# Mutating a helical minibinder against FliE

The starting design is a 76-residue minibinder whose three helices lie against the helices of its target, the flagellar hook-basal body complex protein FliE from Thermosulfurimonas. All structures and binding changes here come from a computer model's assessment of predicted interfaces, not from measurement.

Target sequence: MKVQNLSLKAWPDLLAPPDKKSRGFEDLLRTKLREVDQDQKEALFRLRAFAAGKDTDVAGLSLALARAELSFRMVLRIRNKILEAYQEIMRMQI

Starting design: MKKKKKKKKKKKKIIEEIRVIVEGFDRAIENGNLEEALELLVAAVAVLGRESREDNPELTAAYRIFYGQIAEALES

Predicted structure:
């Protein structure tokens, strides 16, 4: 199977909502954010099991914690971009 | 005169919706309710996309920049 290059330059065209195509971006966003939720739940589950002595896989726990941290940073970047857009709208005219 | 009032009223509506959503996001994070917080992020993106394209070039420009920034964040 050939590796397909993903280009972000095509995404803005898919996000232009003169019709129903804008739903694709919202669905993609929801899917990616659902992955963040799963990452957090997995890390918490493993942490609780490790603390209770039920799971001794330190490498697996470390990986889950790192993954959860990285995916949560993506959430914070999105929140900050929303705040930037909000602030820009606030500056337009009072 | 009526056009200036309509634009100002629409701007205030968008600002109010985004403010409520961001405040809800912060509360959801404080309460440990990540799933709700993530859905609120999706809602904020939807509001900006829906409102920014109707007869307002300034909002349309902000929308394009905003979408590009979100797309970059999703790639990482």
């Amino acid at each position: 199977m050939k590796v397909q290059n993903l280009s972000l330059k095509a995404w803005p065209d898919l996000l232009a909502p003169p019709d129903k195509k804008s739903r694709g971006f919202e669905d993609l966003l929801r899917t990616k954010l659902r992955e963040v939720d799963q990452d957090q739940k997995e890390a918490l589950f493993r942490l609780r099991a490790f603390a209770a002595g039920k799971d001794t896989d330190v490498a697996g726990l470390s990986l889950a914690l790192a993954r959860a941290e990285l995916s949560f940073r993506m959430v914070l970047r999105i929140r900050n971009k929303i705040l930037e857009a909000y602030q820009e709208i606030m500056r337009m005219q009072i | 005169m009526k056009k200036k009032k309509k634009k100002k009223k629409k701007k205030k509506k968008i600002i109010e919706e985004i403010r409520v959503i961001v405040e809800g996001f912060d509360r959801a994070i404080e309460n440990g309710n990540l799933e709700e917080a993530l859905e609120l992020l999706v809602a904020a993106v939807a509001v900006l996309g829906r409102e920014s394209r109707e007869d307002n070039p300034e909002l349309t420009a902000a929308y394009r920049i905003f979408y590009g920034q979100i797309a970059e964040a999703l790639e990482s």

The binder's first helix follows the target from Phe72 to Met90, with a salt bridge between binder Asp26 and target Arg79. Its second and third helices reach between target Phe25, Leu29 and their neighbours on one side and target Ile78 and Ile82 on the other. Each candidate mutates the template, the best binder so far, and is compared with it.

## Alanine 44 to lysine

Ala44, in the second helix, rests against target Ile82. What does lysine do here?

Prediction: Computed binding goes down, and the template stays. No reliable pose emerges, but a long, charged side chain probably fits poorly against this hydrophobic spot.

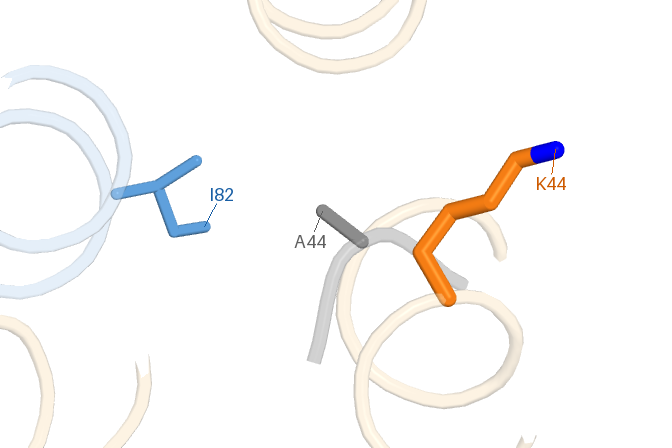
Alanine 44 (gray) to lysine (orange), overlaid on the earlier pose beside target Ile82 (blue). In every panel, a dashed line is a polar contact in that particular model; the description keeps to bonds found in a majority of the models.

## Isoleucine 15 to leucine

Ile15, in the first helix, touches target Tyr86, Ile89 and Met90. Does switching to its isomer leucine matter?

Prediction: A predicted gain makes this the template. Leu15 keeps the same partners, perhaps fitting more comfortably because leucine favors helices. Elsewhere, binder Gln69 gains a hydrogen bond to target Glu84.

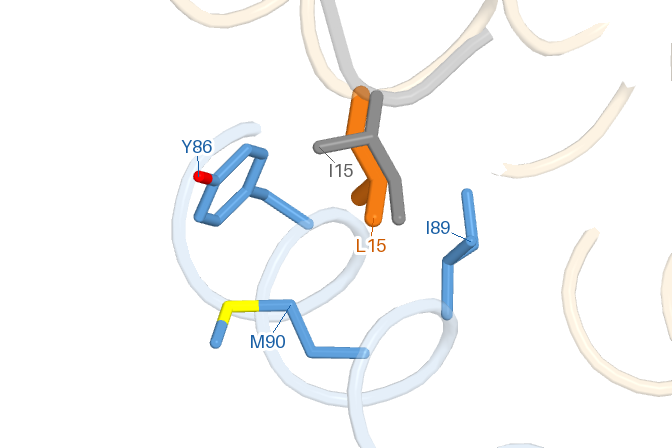
Isoleucine 15 to leucine, with target Tyr86, Ile89 and Met90.

## Alanine 73 to isoleucine, leucine 74 to isoleucine

In the third helix, Ala73 grazes target Met74, Arg77 and Ile78, while Leu74 meets target Trp11, Leu29, Lys32 and Met74. What if both become isoleucine?

Prediction: Computed binding rises sharply, and both mutations carry forward. Ile73 settles against target Met74, Arg77, Ile78 and Lys81. Ile74 contacts target Leu28, Lys32 and Met74, with a backbone hydrogen bond to Lys32. Filling the space beside alanine plausibly helps, though neither mutation is tested alone.

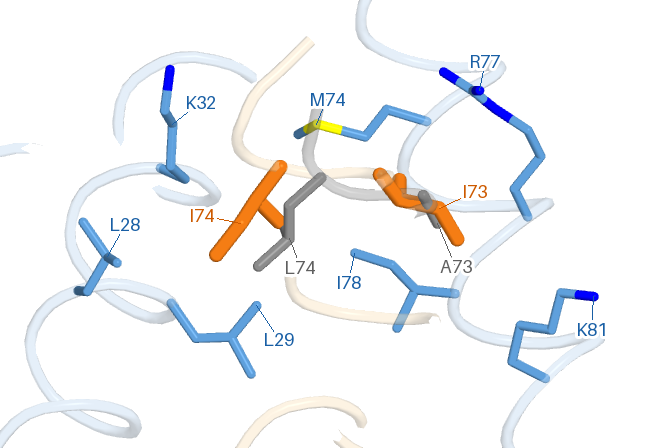
Alanine 73 and leucine 74 to isoleucine, with target Lys32, Met74, Arg77 and Ile78.

## Isoleucine 65 to lysine

Ile65, in the third helix, only brushes target Trp11. How does lysine fare?

Prediction: Computed binding holds steady, as does the template. Lys65 merely skims target Glu88, suggesting a peripheral position.

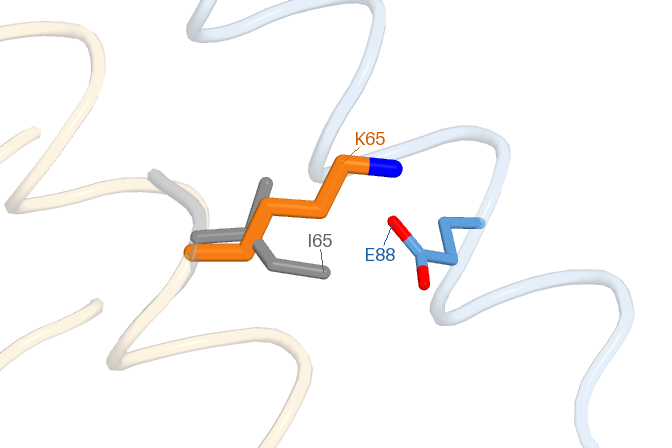
Isoleucine 65 to lysine, with target Glu88.

## Valine 22 to glutamine, alanine 62 to lysine, tyrosine 63 to tryptophan

Val22 touches target Leu83. Ala62 lightly meets target Glu88 and Met92, and Tyr63 grazes target Trp11 and Leu15. What comes of enlarging all three?

Prediction: There is little predicted change, and none is kept. Gln22 moves to target Ile82, Lys62 leans on target Glu88 and Met92, and Trp63 finds no lasting partner. Small effects may cancel.

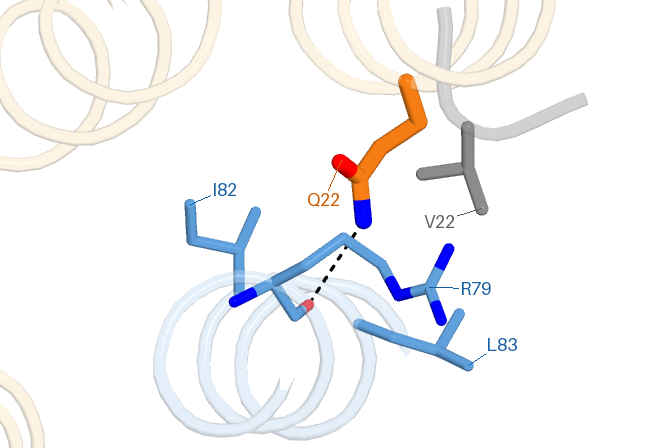
Valine 22 to glutamine, with target Arg79, Ile82 and Leu83.

## Glutamate 39 to tyrosine, isoleucine 73 to phenylalanine

Glu39 just reaches target Arg30, while Ile73 sits among target Met74, Arg77, Ile78 and Lys81. How do aromatic rings compare?

Prediction: A large predicted loss rules the pair out. The pose shifts, Tyr39 has no stable contact, and Phe73 loses target Lys81. The ring at 73 may be too bulky, or removing the negative charge near target Arg30 may matter.

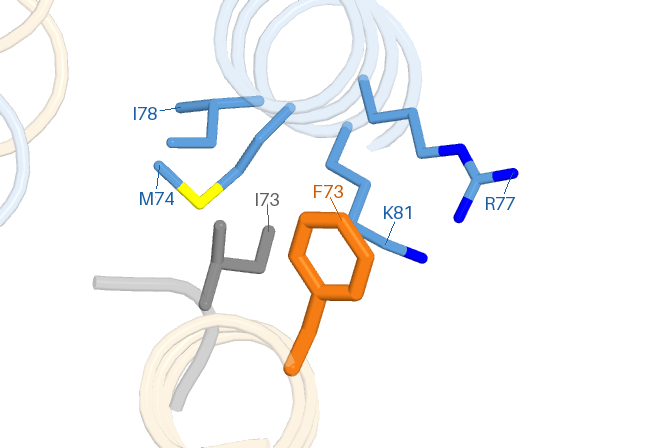
Isoleucine 73 to phenylalanine, with target Met74, Arg77, Ile78 and Lys81.

## Phenylalanine 25 to glutamine, aspartate 26 to tryptophan, isoleucine 73 to methionine

Binder Phe25 lies on target Val75 and Arg79, Asp26 pairs with that arginine, and Ile73 nestles by target Ile78. What follows from replacing them together?

Prediction: Computed binding falls steeply, so the template stands. The candidate cannot be placed with confidence. Giving up both aromatic packing and a salt bridge is a plausible cause, though methionine may contribute.

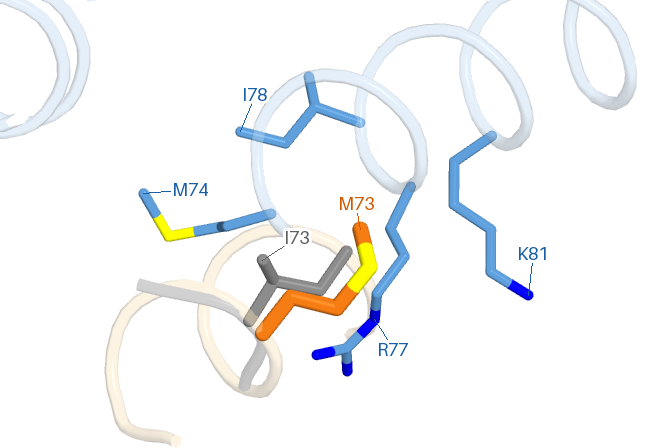
Isoleucine 73 to methionine, with target Met74, Arg77, Ile78 and Lys81.

## Leucine 59 to phenylalanine

Leu59, early in the third helix, contacts target Ile89 and Met92. What does a ring change?

Prediction: Computed binding stays level, and leucine remains. Phe59 trades target Ile89 for Ile94, apparently an even exchange.

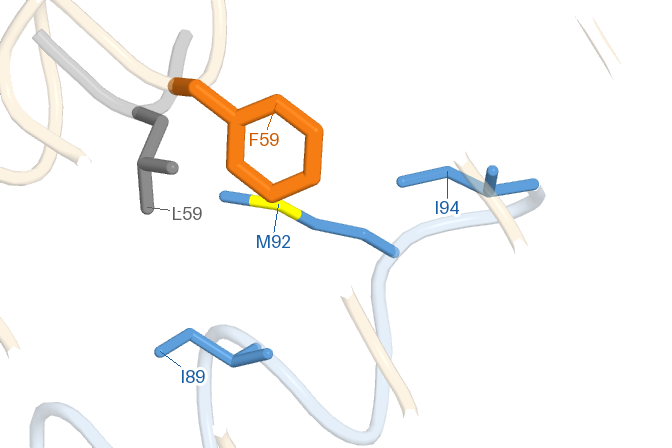
Leucine 59 to phenylalanine, with target Ile89, Met92 and Ile94.

## Alanine 71 to tryptophan

Ala71 hardly reaches target Leu8 and Phe25. What happens with the much larger tryptophan?

Prediction: With no clear predicted gain or loss, it is not adopted. Trp71 meets target Trp11 and Leu28, but binder Tyr67 loses that tryptophan, possibly offsetting the benefit.

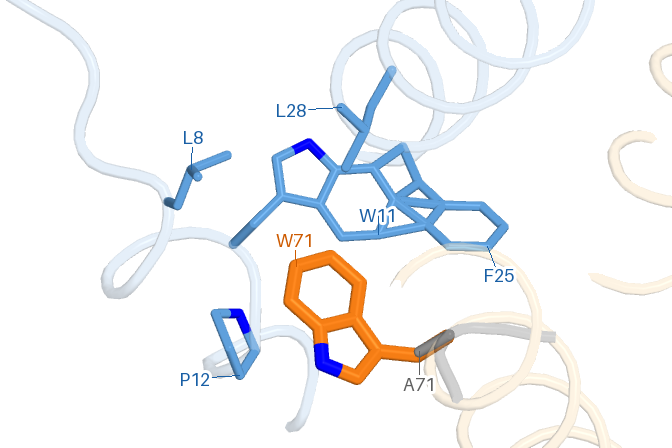
Alanine 71 to tryptophan, with target Trp11, Phe25 and Leu28.

## Lysine 7 to arginine, glutamate 72 to asparagine

Lys7 touches target Ile94, and Glu72 has no regular partner. Do these polar swaps register?

Prediction: Computed binding is about the same, leaving the template unchanged. Arg7 still touches target Ile94 and Asn72 stays unengaged, which likely explains it.

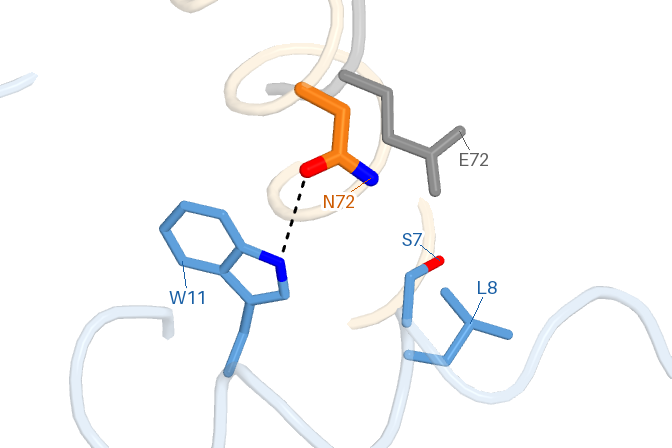
Glutamate 72 to asparagine, with target Ser7, Leu8 and Trp11.

## Valine 42 to tyrosine, isoleucine 70 to valine, alanine 71 to leucine

Val42 contacts target Leu29 and Arg30. Ile70 meets target Phe25, Ile78 and Lys81, and Ala71 grazes the same phenylalanine. How does redistributing their bulk play out?

Prediction: Computed binding goes up, and all three enter the template. Tyr42 spreads across target Trp11, Glu26, Leu29 and Arg30, hydrogen bonding to the arginine. Val70 keeps target Phe25 and Ile78, while Leu71 also rests on that phenylalanine. Broader coverage may be responsible, but the credit cannot be divided.

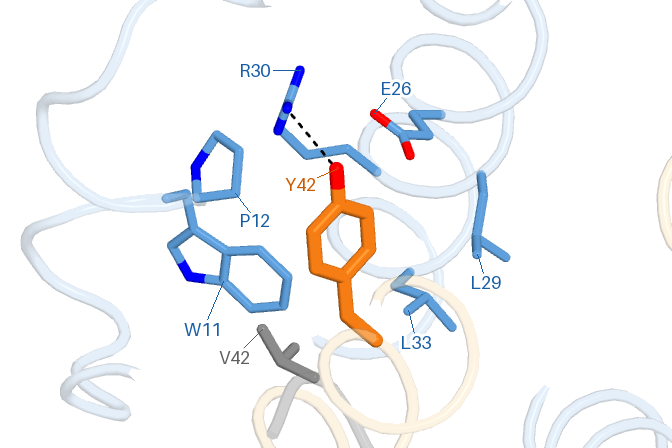
Valine 42 to tyrosine, with target Trp11, Glu26, Leu29 and Arg30.

## Lysine 7 to phenylalanine, leucine 38 to phenylalanine

Lys7 now only skims target Ile94, while Leu38, in the second helix, sits among target Trp11, Leu33, Val36, Asp37 and Val75. What if both become phenylalanine?

Prediction: The predicted loss is large, and both are dropped. Phe7 lies on target Ile94, and Phe38 keeps every partner except target Trp11. The contacts scarcely explain this, although the ring at 38 might be crowded.

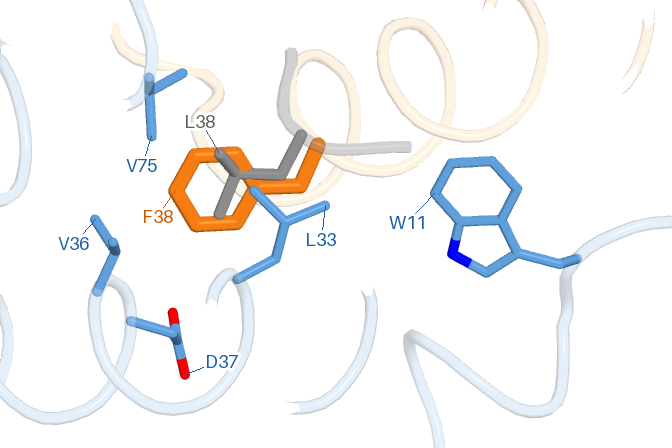
Leucine 38 to phenylalanine, with target Leu33, Val36, Asp37 and Val75.

## Arginine 19 to lysine

Arg19, in the first helix, lies against target Tyr86. Does lysine behave differently?

Prediction: Computed binding hardly moves, so arginine stays. Lys19 makes the same contact, suggesting that either long, positive side chain serves.

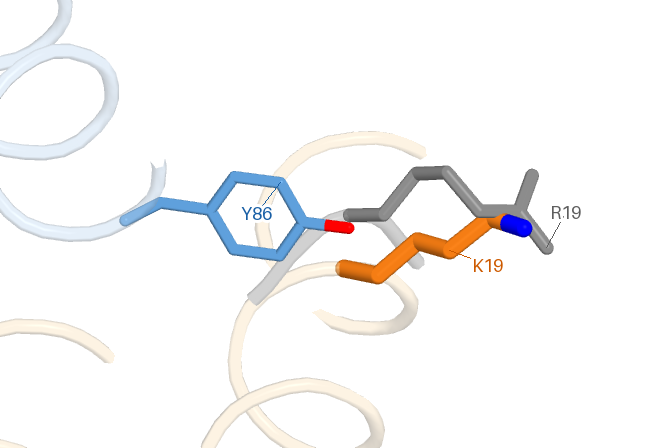
Arginine 19 to lysine, with target Tyr86.

## Arginine 19 to lysine, phenylalanine 66 to leucine

Phe66, in the third helix, covers target Lys81, Ile82 and Ala85. What if leucine there accompanies the same lysine swap beside target Tyr86?

Prediction: The candidate is predicted to match the template and is set aside. Both residues retain their partners, so an aromatic ring at 66 seems dispensable.

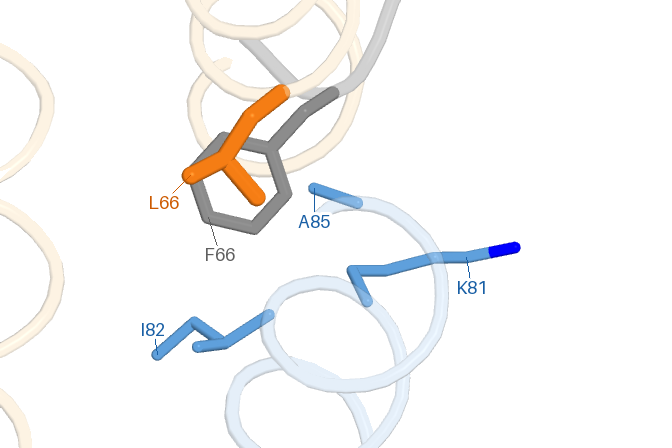
Phenylalanine 66 to leucine, with target Lys81, Ile82 and Ala85.

## Isoleucine 18 to leucine, leucine 34 to lysine, serine 76 to glutamine

Ile18 touches target Tyr86, Leu34 meets target Gln40 and Phe72, and the terminal Ser76 brushes target Arg77. What is the combined effect of replacing them?

Prediction: Computed binding is essentially unchanged, and nothing carries forward. Leu18 and Lys34 keep the old contacts, while Gln76 has no steady one. Lys34 adds a hydrogen bond to target Gln40, perhaps worth little in competition with water.

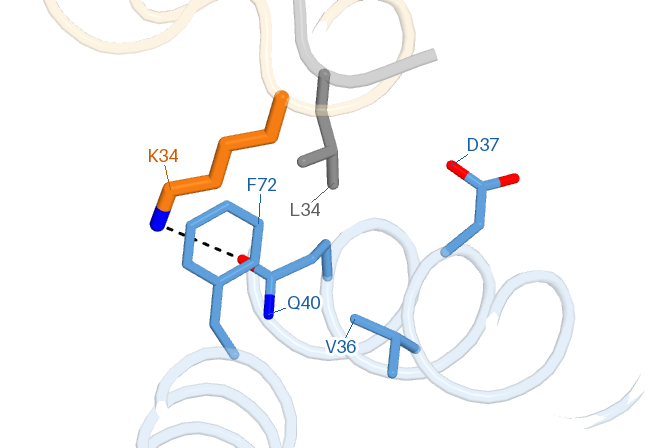
Leucine 34 to lysine, with target Gln40 and Phe72.

## Phenylalanine 25 to asparagine, phenylalanine 66 to alanine, glutamate 75 to arginine

Binder Phe25 covers target Val75, Leu76 and Arg79; Phe66 covers target Lys81, Ile82 and Ala85; Glu75 grazes target Leu28. What do two smaller residues and a charge reversal bring?

Prediction: They bring a large predicted loss and are discarded. No dependable pose is found, probably because removing both rings strips away much hydrophobic surface.

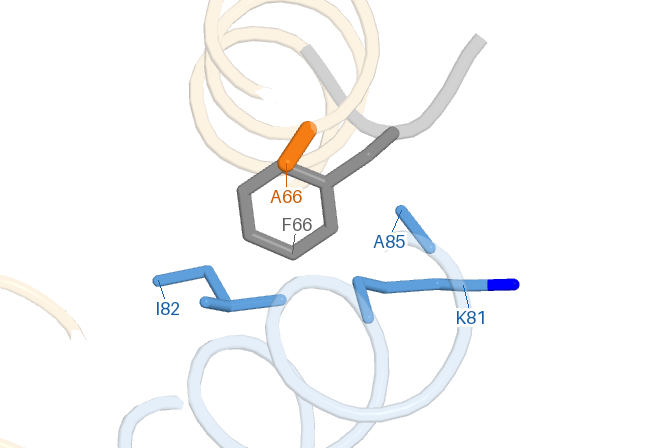
Phenylalanine 66 to alanine, with target Lys81, Ile82 and Ala85.

## Lysine 11 to serine, leucine 40 to valine

Lys11 hydrogen bonds to the backbone of target Ile89, Met90 and Met92, whereas Leu40 has no steady partner. How does shortening both turn out?

Prediction: Computed binding drops sharply, and the template is retained. Ser11 loses hold of the target, and Val40 only brushes target Trp11. The lysine probably caps the end of the target helix, where exposed carbonyls welcome positive charge, though its mutation is not isolated.

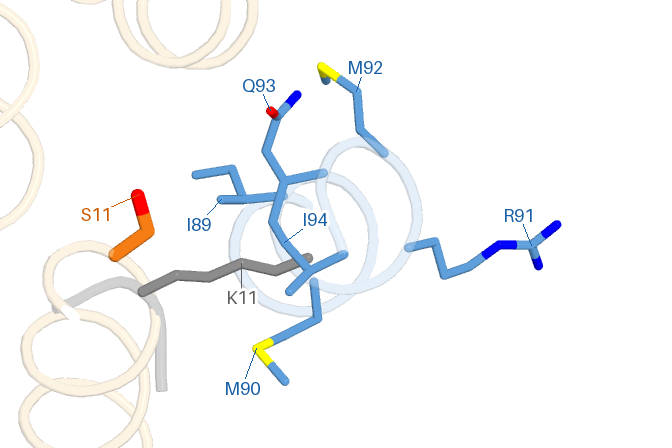
Lysine 11 to serine, with target Ile89, Met90, Met92 and Ile94.

## Leucine 41 to valine, phenylalanine 66 to isoleucine, tyrosine 67 to phenylalanine

Leu41 reaches target Leu33, Val75, Ile78, Arg79 and Ile82. Phe66 also meets target Ile82, and Tyr67 touches target Phe25. Do these hydrophobic replacements make a difference?

Prediction: A heavy predicted loss leaves the template in place. Val41 barely reaches the target, Ile66 keeps its partners, and Phe67 adds target Leu14. Binder Lys11 also loses contacts. A gap at 41 is the likeliest cause, but the other mutations may share the blame.

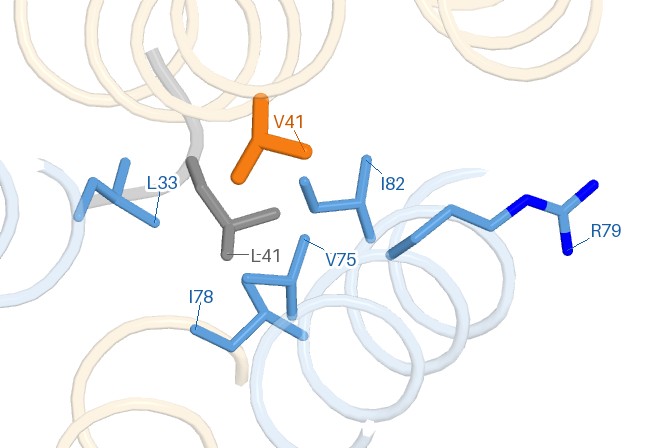
Leucine 41 to valine, with target Leu33, Val75, Ile78 and Ile82.

## Tyrosine 42 to asparagine, serine 76 to glutamate

Tyr42 spans target Trp11, Glu26, Leu29 and Arg30, while Ser76 skims target Arg77. What results from removing the ring and adding a charge?

Prediction: Computed binding comes out about even, and neither mutation is kept. Asn42 touches only target Arg30, while Glu76 forms a salt bridge with target Arg77. The bridge may compensate, or tyrosine may matter less than its contacts suggest.

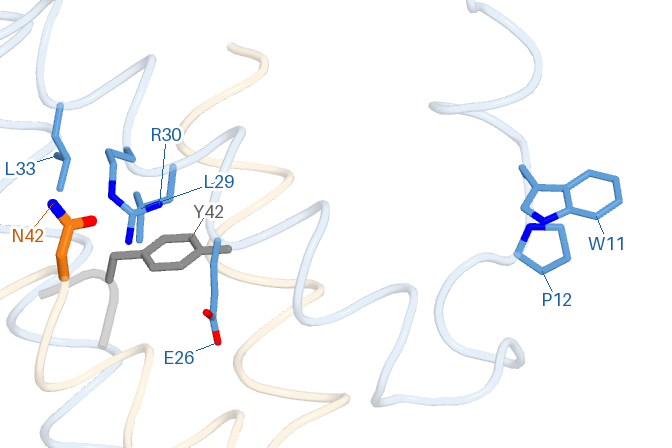
Tyrosine 42 to asparagine, with target Trp11, Glu26, Leu29 and Arg30.

## The resulting design and what FliE favors

The best design carries Leu15, Tyr42, Val70, Leu71, Ile73 and Ile74. Its modelled interface is confident, and its computed binding is far above the start's.

Final design: MKKKKKKKKKKKKILEEIRVIVEGFDRAIENGNLEEALELLYAAVAVLGRESREDNPELTAAYRIFYGQVLEIIES

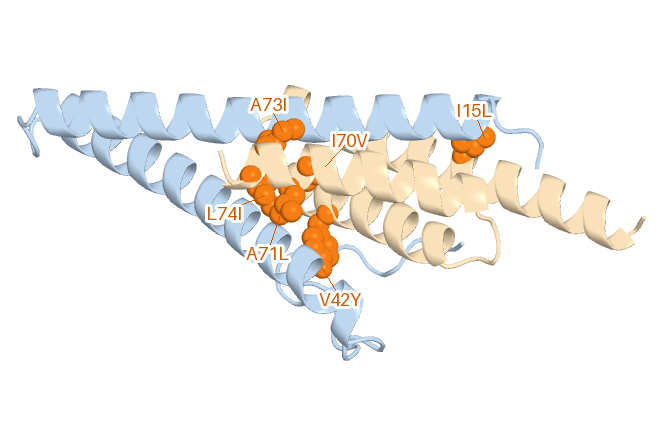
The final complex, with the target pale blue, the binder pale orange and mutated side chains as orange spheres.

The predictions favor closely fitted hydrophobic side chains against FliE's helices. On the binder, that means leucine at 15, 38 and 41, isoleucine at 73 and 74, phenylalanine at 25, phenylalanine or leucine at 66, and a small residue at 44. Tyr42, Val70 and Leu71 are favored as a group. The polar contacts that appear worth preserving join binder Lys11 to the target backbone and binder Asp26 to target Arg79.

Binder positions 19, 59, 65 and 71 tolerate the alternatives tried. The predictions argue against lysine at 44 and, less certainly because the mutations come in groups, against rings at 38 or 73, shorter side chains at 11 or 41, and polar replacements at 25.